Substitutions in a minibinder against fibronectin-binding protein

The target is fibronectin-binding protein from Rhodobacterales.

Target sequence: MATLATAGQAHDSQILDIAGQYTAQGRHPDGRAYTGPVEIFQQGSEVEIYWSIDGHSYQGRGNVQGRIVTVNWGAATPIVYVVTGRELHGTWDSGTGLERLIPR

Starting minibinder: MKLKEAIELTEEAFAEITKELEKKGNKAALELWEEEKDSFEEYVKKFFKIQKLNKKAAKIFLNWLKEWIIEYLLEEAERRSQ

Predicted starting complex, target first:
Amino acid sequence: MATLATAGQAHDSQILDIAGQYTAQGRHPDGRAYTGPVEIFQQGSEVEIYWSIDGHSYQGRGNVQGRIVTVNWGAATPIVYVVTGRELHGTWDSGTGLERLIPR
Amino acid sequence: MKLKEAIELTEEAFAEITKELEKKGNKAALELWEEEKDSFEEYVKKFFKIQKLNKKAAKIFLNWLKEWIIEYLLEEAERRSQ
């Protein structure tokens, strides 16, 4: 059952553990790059995420479903990540913002 | 954009991953890609259902994700060879 995520990734029947510290590397909708620390707290499928980007703090709440992490952080649309390996890759601002979360 | 259109873009991006790995000649990374490709495709399709992107934004995201998947596959293949 190679497709059942036996290669070190969680299967659909289990909730991925993404808690921990990350570095965000992202791109604003206008093209400007940004970086900063991110911390993810997790209890079951529920997550809280804290960003510190360019001297500004942000927080969000979301959930993990399979490899998809959907986070409501106060904007009109959520930031949505896909977990690839140990990283999260996602979009915000309706797809015009990009963000990679790299574990520390 | 329509889900069918997003699926077609995803399949195109994933075909490019295969071609890039074949060009690099990295057999271990290519084998890992073949093991994980369907799982990544399924989750990216779920991503597009949640995130309502226009076509331009979807292409930008998929190109960025393609580059990162390739990087992940090369790194993981190297890790497993050690």
């Amino acid at each position: 059952m190679a497709t059942l995520a036996t290669a070190g990734q969680a299967h659909d029947s289990q909730i991925l553990d993404i808690a921990g510290q990350y570095t965000a590397q992202g791109r604003h909708p206008d093209g400007r790059a940004y970086t900063g620390p991110v911390e993810i707290f997790q209890q079951g499928s529920e997550v809280e995420i804290y960003w510190s980007i360019d001297g500004h703090s942000y927080q969000g709440r979301g959930n993990v479903q399979g490899r998809i992490v959907t986070v409501n952080w106060g904007a009109a649309t959520p930031i949505v990540y896909v977990v690839t390996g140990r990283e999260l890759h996602g979009t915000w601002d309706s797809g015009t913002g990009l963000e990679r979360l790299i574990p520390r | 954009m329509k889900l069918k259109e997003a699926i077609e873009l995803t399949e195109e991006a994933f075909a490019e991953i295969t071609k890039e790995l074949e060009k690099k000649g990295n057999k271990a990374a290519l084998e890992l890609w073949e093991e994980e490709k369907d799982s990544f495709e399924e989750y990216v399709k779920k991503f597009f259902k949640i995130q309502k992107l226009n076509k331009k934004a979807a292409k930008i995201f998929l190109n960025w994700l393609k580059e990162w998947i390739i990087e992940y596959l090369l790194e993981e293949a190297e890790r497993r060879s050690q």

All structures and binding effects here come from computation, not measurement.

What does the binder substitution E71K do to complex formation? It is predicted to leave it about unchanged, so the starting design remains the running best. Binder E71 forms a salt bridge with target R100, whereas lysine puts a positive charge beside that arginine. The contacts do not explain why this reversal is tolerated.

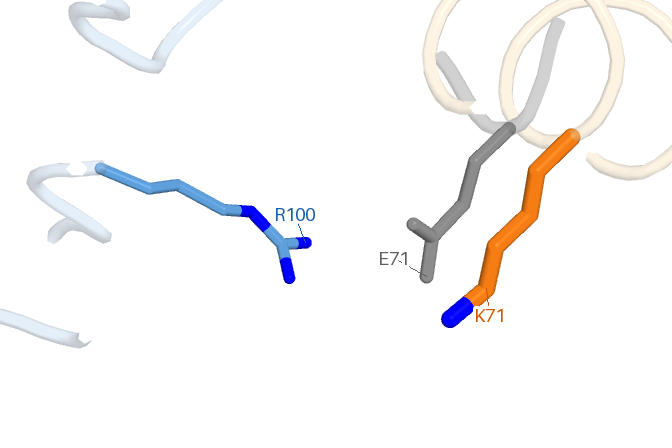
E71K beside target R100, with the old side chain gray, the new one orange and target residues blue. In every panel, a dashed line is a polar contact in that particular model; the text goes by what most predictions agree on, which may be fewer bonds.

Does E36R+E75L loosen the binder's hold on the target? Yes, the predicted hold is weaker, and the pair is dropped. Neither binder glutamate has a steady target contact beforehand, and the candidate cannot be placed reliably on the target. The shift toward positive charge may matter, but neither substitution can be singled out.

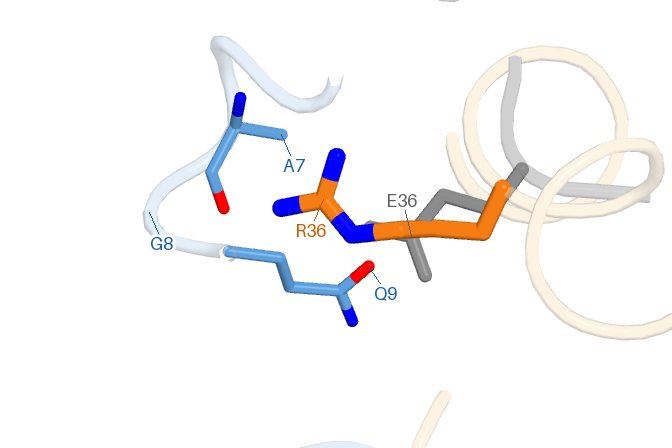
E36R laid onto the earlier design's pose, with target A7, G8 and Q9.

Is W68Y worth pursuing? Not for binding, which is predicted to stay about the same, so tryptophan remains. Both aromatic rings lie against target H89 and R100, and tyrosine's hydroxyl adds a hydrogen bond to R100 without evident benefit.

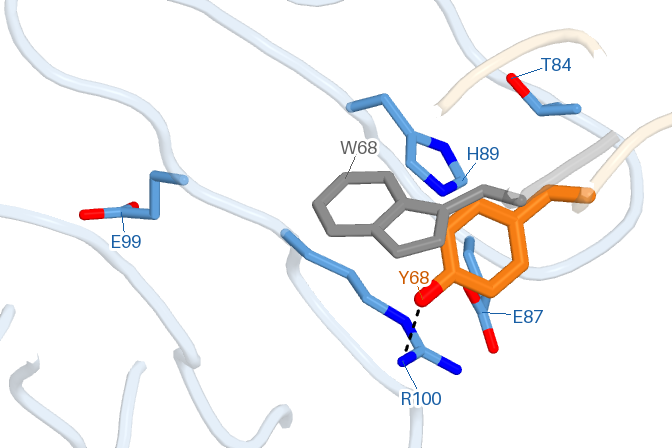
W68Y among target T84, E87, H89, E99 and R100.

What is the binding consequence of Q51K+W64K? Reduced binding is predicted, and neither substitution is kept. Binder Q51, in the loop between helices 2 and 3, hydrogen-bonds to the backbone of target P78 and T91, while binder W64 rests on target L98. With two lysines, no dependable pose emerges. Losing either the polar anchor or the aromatic surface could be responsible.

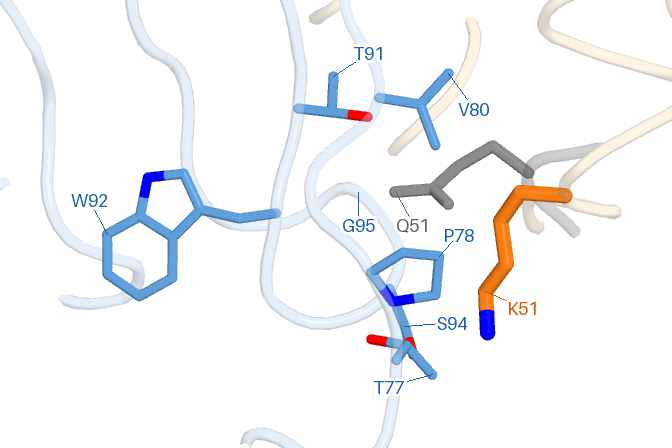
Q51K laid onto the earlier design's pose, near target P78, V80, T91 and S94.

How does F47H+L53Q fare against the running best? It is predicted to fare better, and both substitutions carry forward. In helix 2, binder F47 touches target V80 and T91; histidine keeps the T91 contact and adds a hydrogen bond to it. In the loop, binder L53 rests on target G95, whereas glutamine hydrogen-bonds to the backbone of S94 and G95. Both plausibly satisfy polar groups that the old side chains could only cover, though their shares of the gain are unknown.

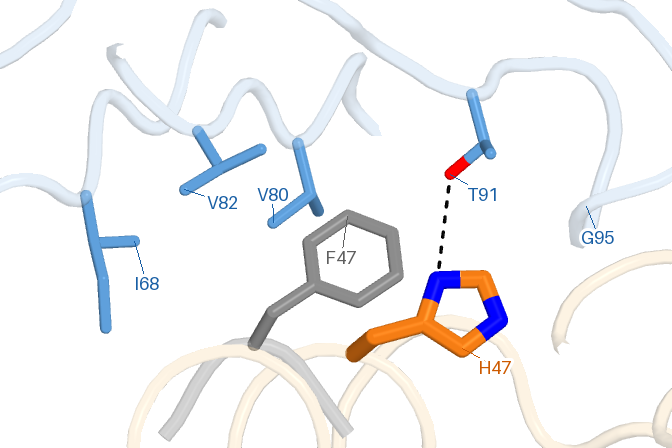
F47H with target V80, V82 and T91.

How does W64F affect complex formation? Formation is predicted to be favored, making this the running best. In helix 3, binder W64 contacts target H89, G90 and L98, while phenylalanine keeps L98 and reaches target R27. The smaller ring may sit more comfortably on these strands while still covering the leucine.

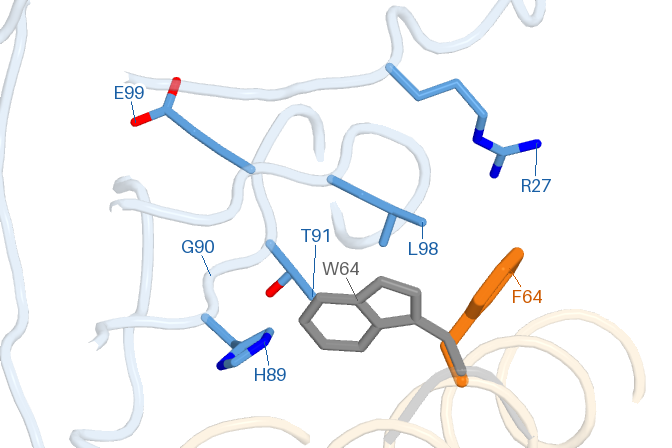
W64F with target R27, H89, G90 and L98.

Does S39D+K46Y weaken the hold on the target? Yes, the modelled hold is far weaker, and the pair is discarded. Aspartate turns binder S39's hydrogen bond with target R67 into a salt bridge. Tyrosine keeps binder K46's contact with target I68, reaches V80 and hydrogen-bonds to T70. However, binder F40 leaves target R67, and binder Q51 loses its contact with target V80 and its bond to the T91 backbone. These losses may outweigh the local gains.

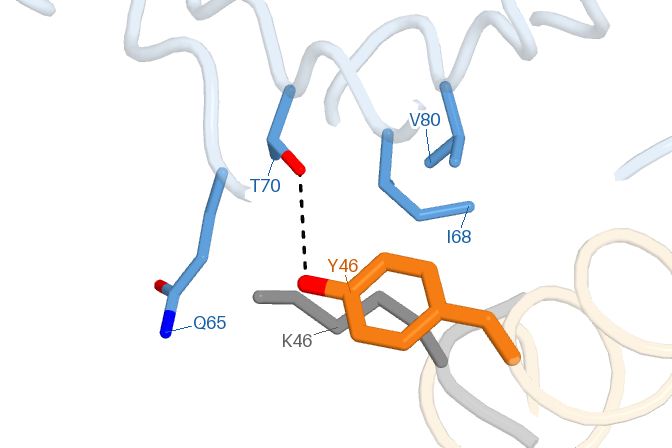
K46Y with target Q65, I68, T70 and V80.

Does Q53I merit pursuing for binding? No, it is predicted to bind far worse, so glutamine stays. Binder Q53 hydrogen-bonds to the backbone of target S94, while isoleucine merely leans on G95. Binder F40 and Q51 also lose contacts. As with the earlier replacement of leucine, the result suggests that this target loop suits a polar partner.

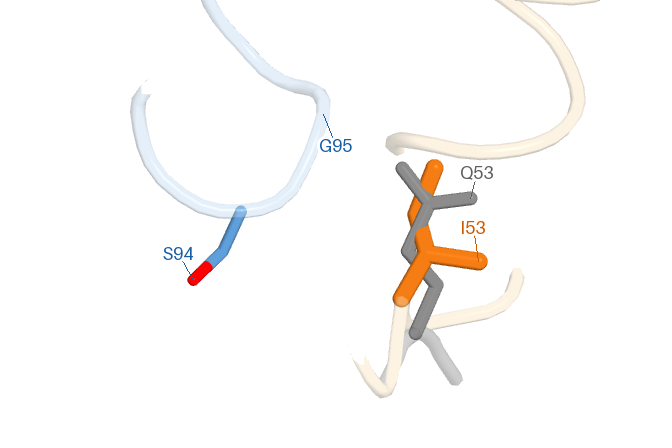
Q53I beside target S94 and G95.

What does E42I mean for binding? Greatly reduced binding is expected, and the running best stands. Binder E42, in helix 2, lies against target I68, but the isoleucine candidate has no reliable bound arrangement. That modest original contact does not explain so large an effect.

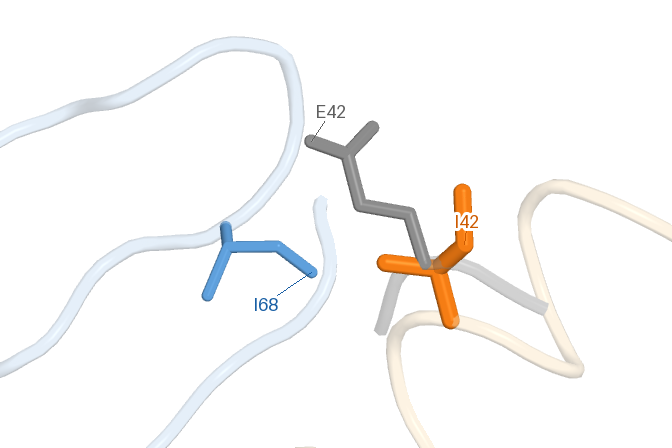
E42I beside target I68.

How does E71D compare with the running best? It fares far worse in the prediction, so glutamate stays. Binder E71 reaches from helix 3 to form a salt bridge with target R100, while aspartate, one carbon shorter, makes no lasting target contact. Binder Q51 also loses a hydrogen bond to target T91. Since lysine is tolerated here in the starting design, the missing salt bridge alone may not account for the drop.

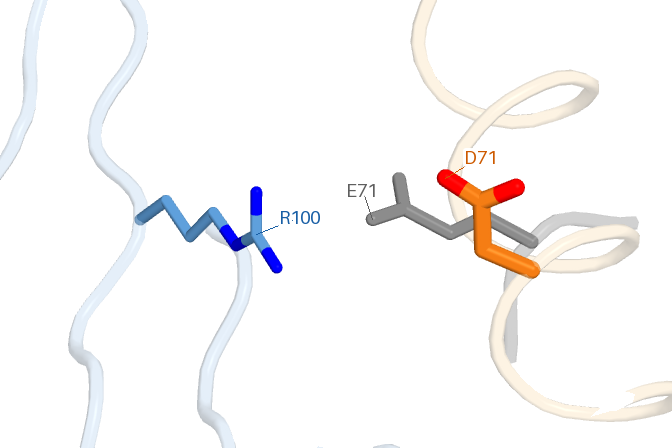
E71D beside target R100.

What effect does Y43A have on complex formation? Formation is predicted to be strongly favored, and this candidate becomes the running best. Binder Y43, in helix 2, spreads over target I68, V80, Y81 and V82, whereas alanine touches R67 and the binder shifts. Some contacts go, but binder H47 gains target V80, binder Q51 settles against target T91, and binder Q53 meets target G95. The bulky ring may have been preventing a better overall fit.

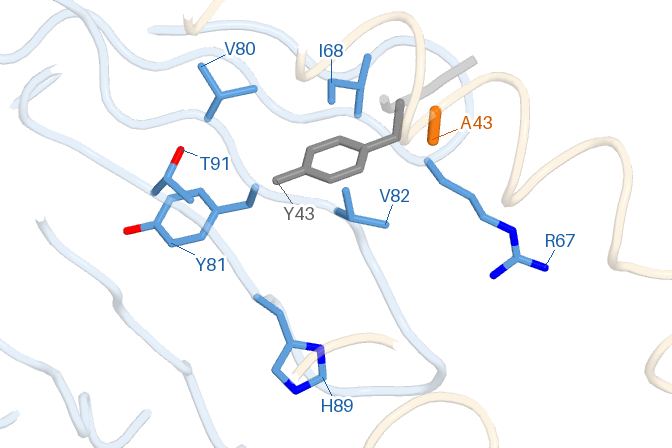
Y43A with target R67, I68, V80, Y81 and V82.

Does W68A reduce how well the binder holds on? No, the predicted hold becomes firmer, and the substitution is kept. Binder W68, in helix 3, lies against target H89 and R100; alanine retains H89 and meets T84. Binder F40 and A43 now reach target V82, and binder F64 reaches target H89. Since tyrosine here makes little difference in the starting design, removing the ring altogether may be what lets the neighbors settle.

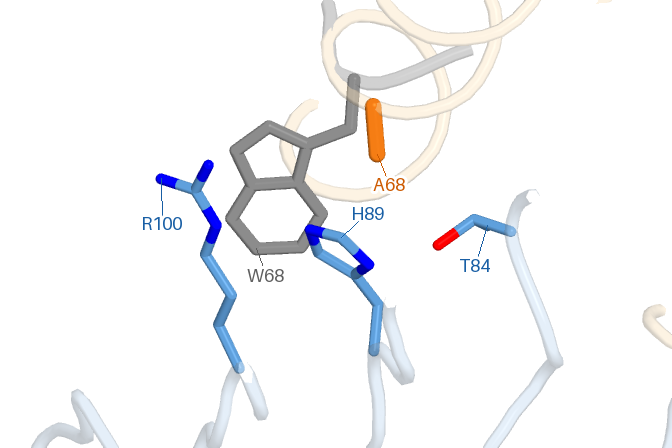
W68A with target T84, H89 and R100.

Is L65R worth taking further? No, it is predicted to bind far worse, and leucine stays. Binder L65, in helix 3, makes a hydrophobic contact with target V82. Arginine still touches that valine and adds hydrogen bonds to target T84 and H89. Elsewhere, though, binder F40 leaves target V82, binder I50 leaves target T70, and binder Q51 loses its bond to the backbone of target S94. Fitting a long, charged side chain here may cost more than its new bonds return.

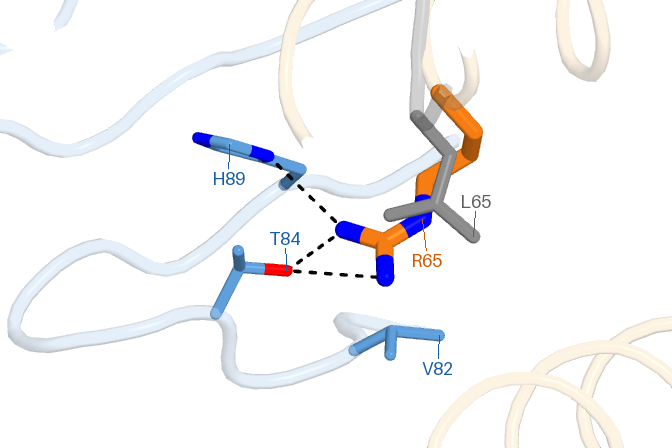
L65R with target V82, T84 and H89.

What follows for binding from E36Q? Essentially unaltered binding is predicted, so the running best keeps its glutamate. Binder E36, in helix 2, now forms a salt bridge with target R67, and glutamine replaces it with a hydrogen bond to the same residue. Other contacts are traded: binder Q51, for example, gains a hydrogen bond to target T77 and loses one to T91. A neutral polar partner seems to serve this arginine about as well as a charged one.

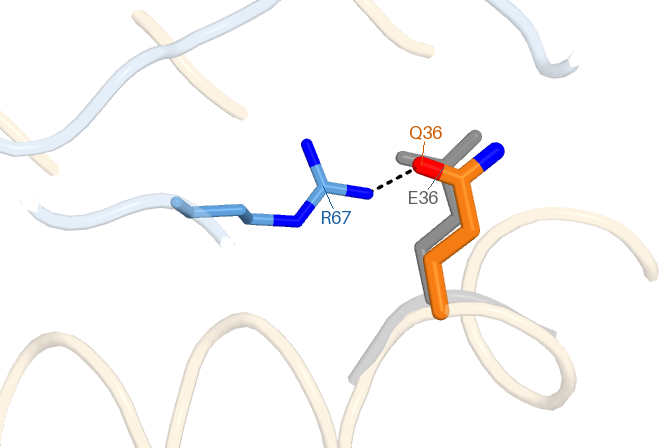
E36Q beside target R67.

How does L65P fare next to the running best? It is predicted to fare far worse and is set aside. Proline gives up binder L65's contact with target V82 and only grazes T84 and H89. Binder V44, F61 and I69 pick up contacts, while binder F40, I50 and A57 each lose some. Proline lacks the backbone hydrogen that a helix uses for bonding, so distortion of helix 3 may add to the loss of the leucine.

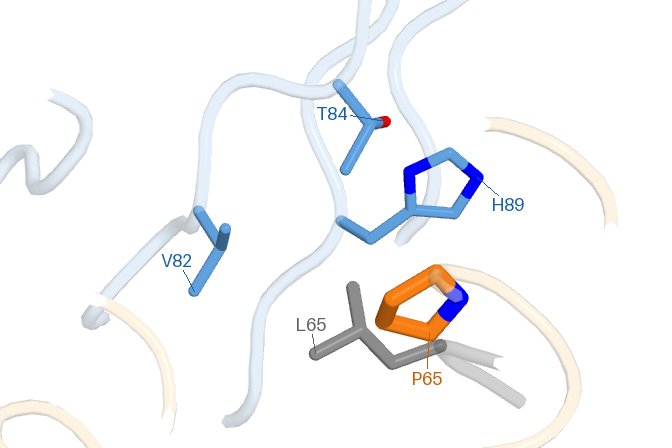
L65P with target V82, T84 and H89.

What does L65A do to complex formation? Formation is predicted to be strongly disfavored, so leucine is retained. Alanine falls short of target V82 and finds no other steady partner. Binder F40 also leaves that valine, and binder F61 leaves target L98. Because alanine suits helices well, the loss points to the missing side chain. Together with arginine and proline, it suggests that this position needs an uncharged, hydrophobic group of about leucine's size.

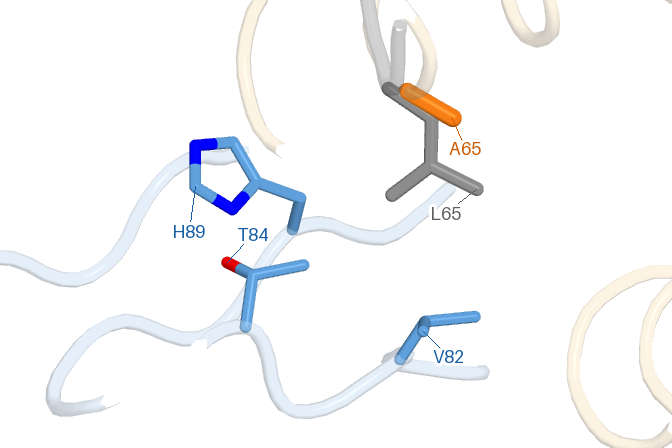
L65A with target V82, T84 and H89.

Does F40L+I50S lessen the hold on the target? Yes, the computed hold is much reduced, and both helix 2 substitutions are dropped. Binder F40 lies against target R67, V82 and T84, and leucine keeps all but the valine. Binder I50 covers target T70 and V80, whereas the small, polar serine only brushes V80. Binder A43, K46 and Q51 lose contacts too. Both substitutions leave the target's valines less covered, a plausible cause, but their effects cannot be separated.

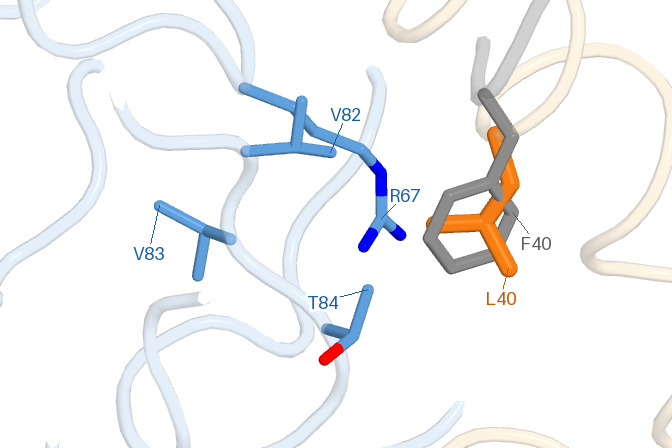
F40L with target R67, V82, V83 and T84.

Is K46F+K52L worth pursuing for binding? No, it is predicted to bind worse, and both lysines stay. Binder K46 rests on target I68 and hydrogen-bonds to target Q65; phenylalanine keeps the first contact but cannot make the bond. At binder position 52, in the loop, lysine and leucine alike scarcely reach target S94. Binder F40 and A43 also leave target V82, and binder A57 leaves target G95. The lost bond and looser fit may both contribute, though either substitution could be responsible.

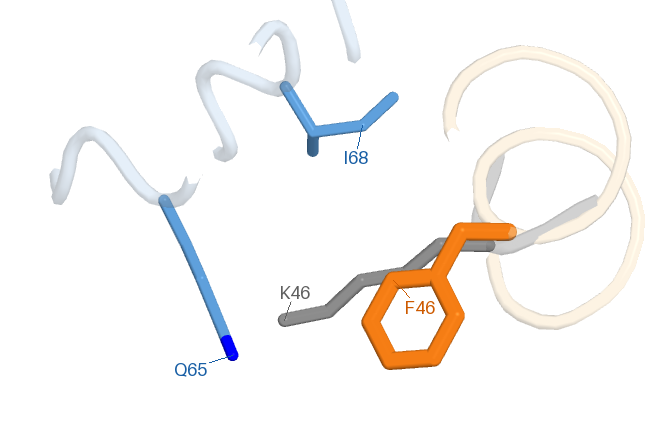
K46F beside target Q65 and I68.

What is the consequence of Q51H for binding? Reduced binding is predicted, and glutamine is kept. Binder Q51 hydrogen-bonds to the backbone of target P78, T91 and S94, and to the T91 side chain. Histidine touches much the same patch but keeps only the bond to P78. The flexible amide of glutamine can donate and accept hydrogen bonds in several directions, which a rigid ring probably cannot match here.

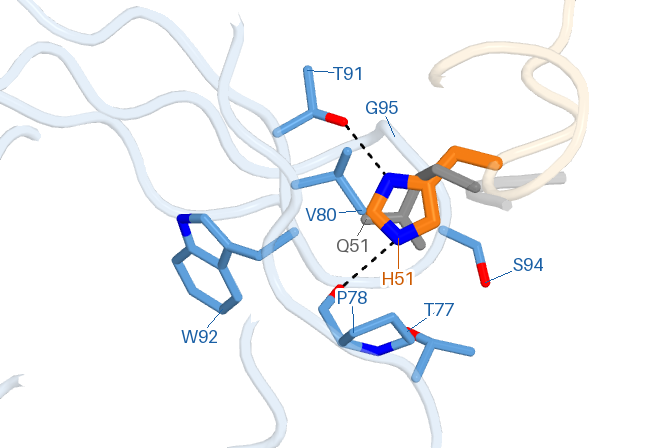
Q51H among target P78, V80, T91, S94 and G95.

The overall best design carries F47H+L53Q+W64F+Y43A+W68A. It is predicted to bind far better than the starting design, and its interface is modelled with confidence.

Final minibinder: MKLKEAIELTEEAFAEITKELEKKGNKAALELWEEEKDSFEEAVKKHFKIQKQNKKAAKIFLNFLKEAIIEYLLEEAERRSQ

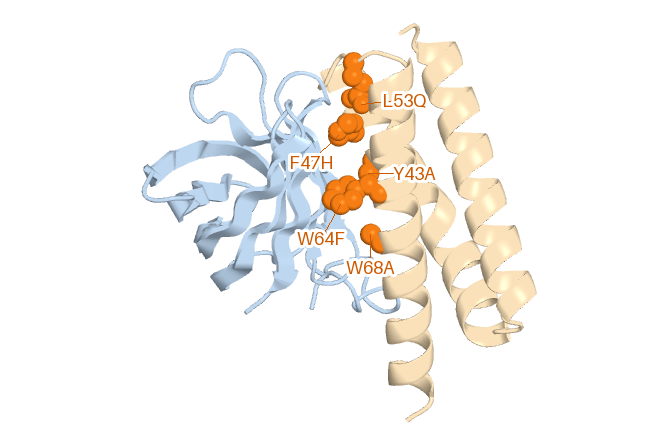
The whole final complex, with the target pale blue, the binder pale orange and the side chains that differ from the start as orange spheres.

For this target, the predictions favor a binder that lays hydrophobic side chains from two helices across the exposed strands. Binder F40 and L65 cover target V82, binder I50 covers target T70 and V80, and binder F61 and F64 cover target L98. Leucine is preferred at binder position 65 over arginine, proline and alanine, and phenylalanine at 64 over tryptophan. At 43 and 68, alanine is favored over the original aromatic rings, apparently because it lets the rest of the surface fit.

The predictions also favor polar partners for target T91 and the nearby exposed backbone. Glutamine at binder position 51 supplies the main hydrogen bonds, supported by histidine at 47 and glutamine at 53, which are introduced as a pair. Around this center, binder E36 and S39 meet target R67, binder K46 meets target Q65 and I68, and binder E71 meets target R100. Glutamine serves about as well at 36, but shortening E71 to aspartate is strongly disfavored.

The changes to avoid, by these predictions, are isoleucine at binder position 42 or 53, histidine at 51, and the tested pairs that put a ring at 46, shrink 40 and 50, place lysines at 51 and 64, or remove both glutamates at 36 and 75. An added hydrogen bond or salt bridge does not ensure better predicted binding, especially when contacts elsewhere are lost with it.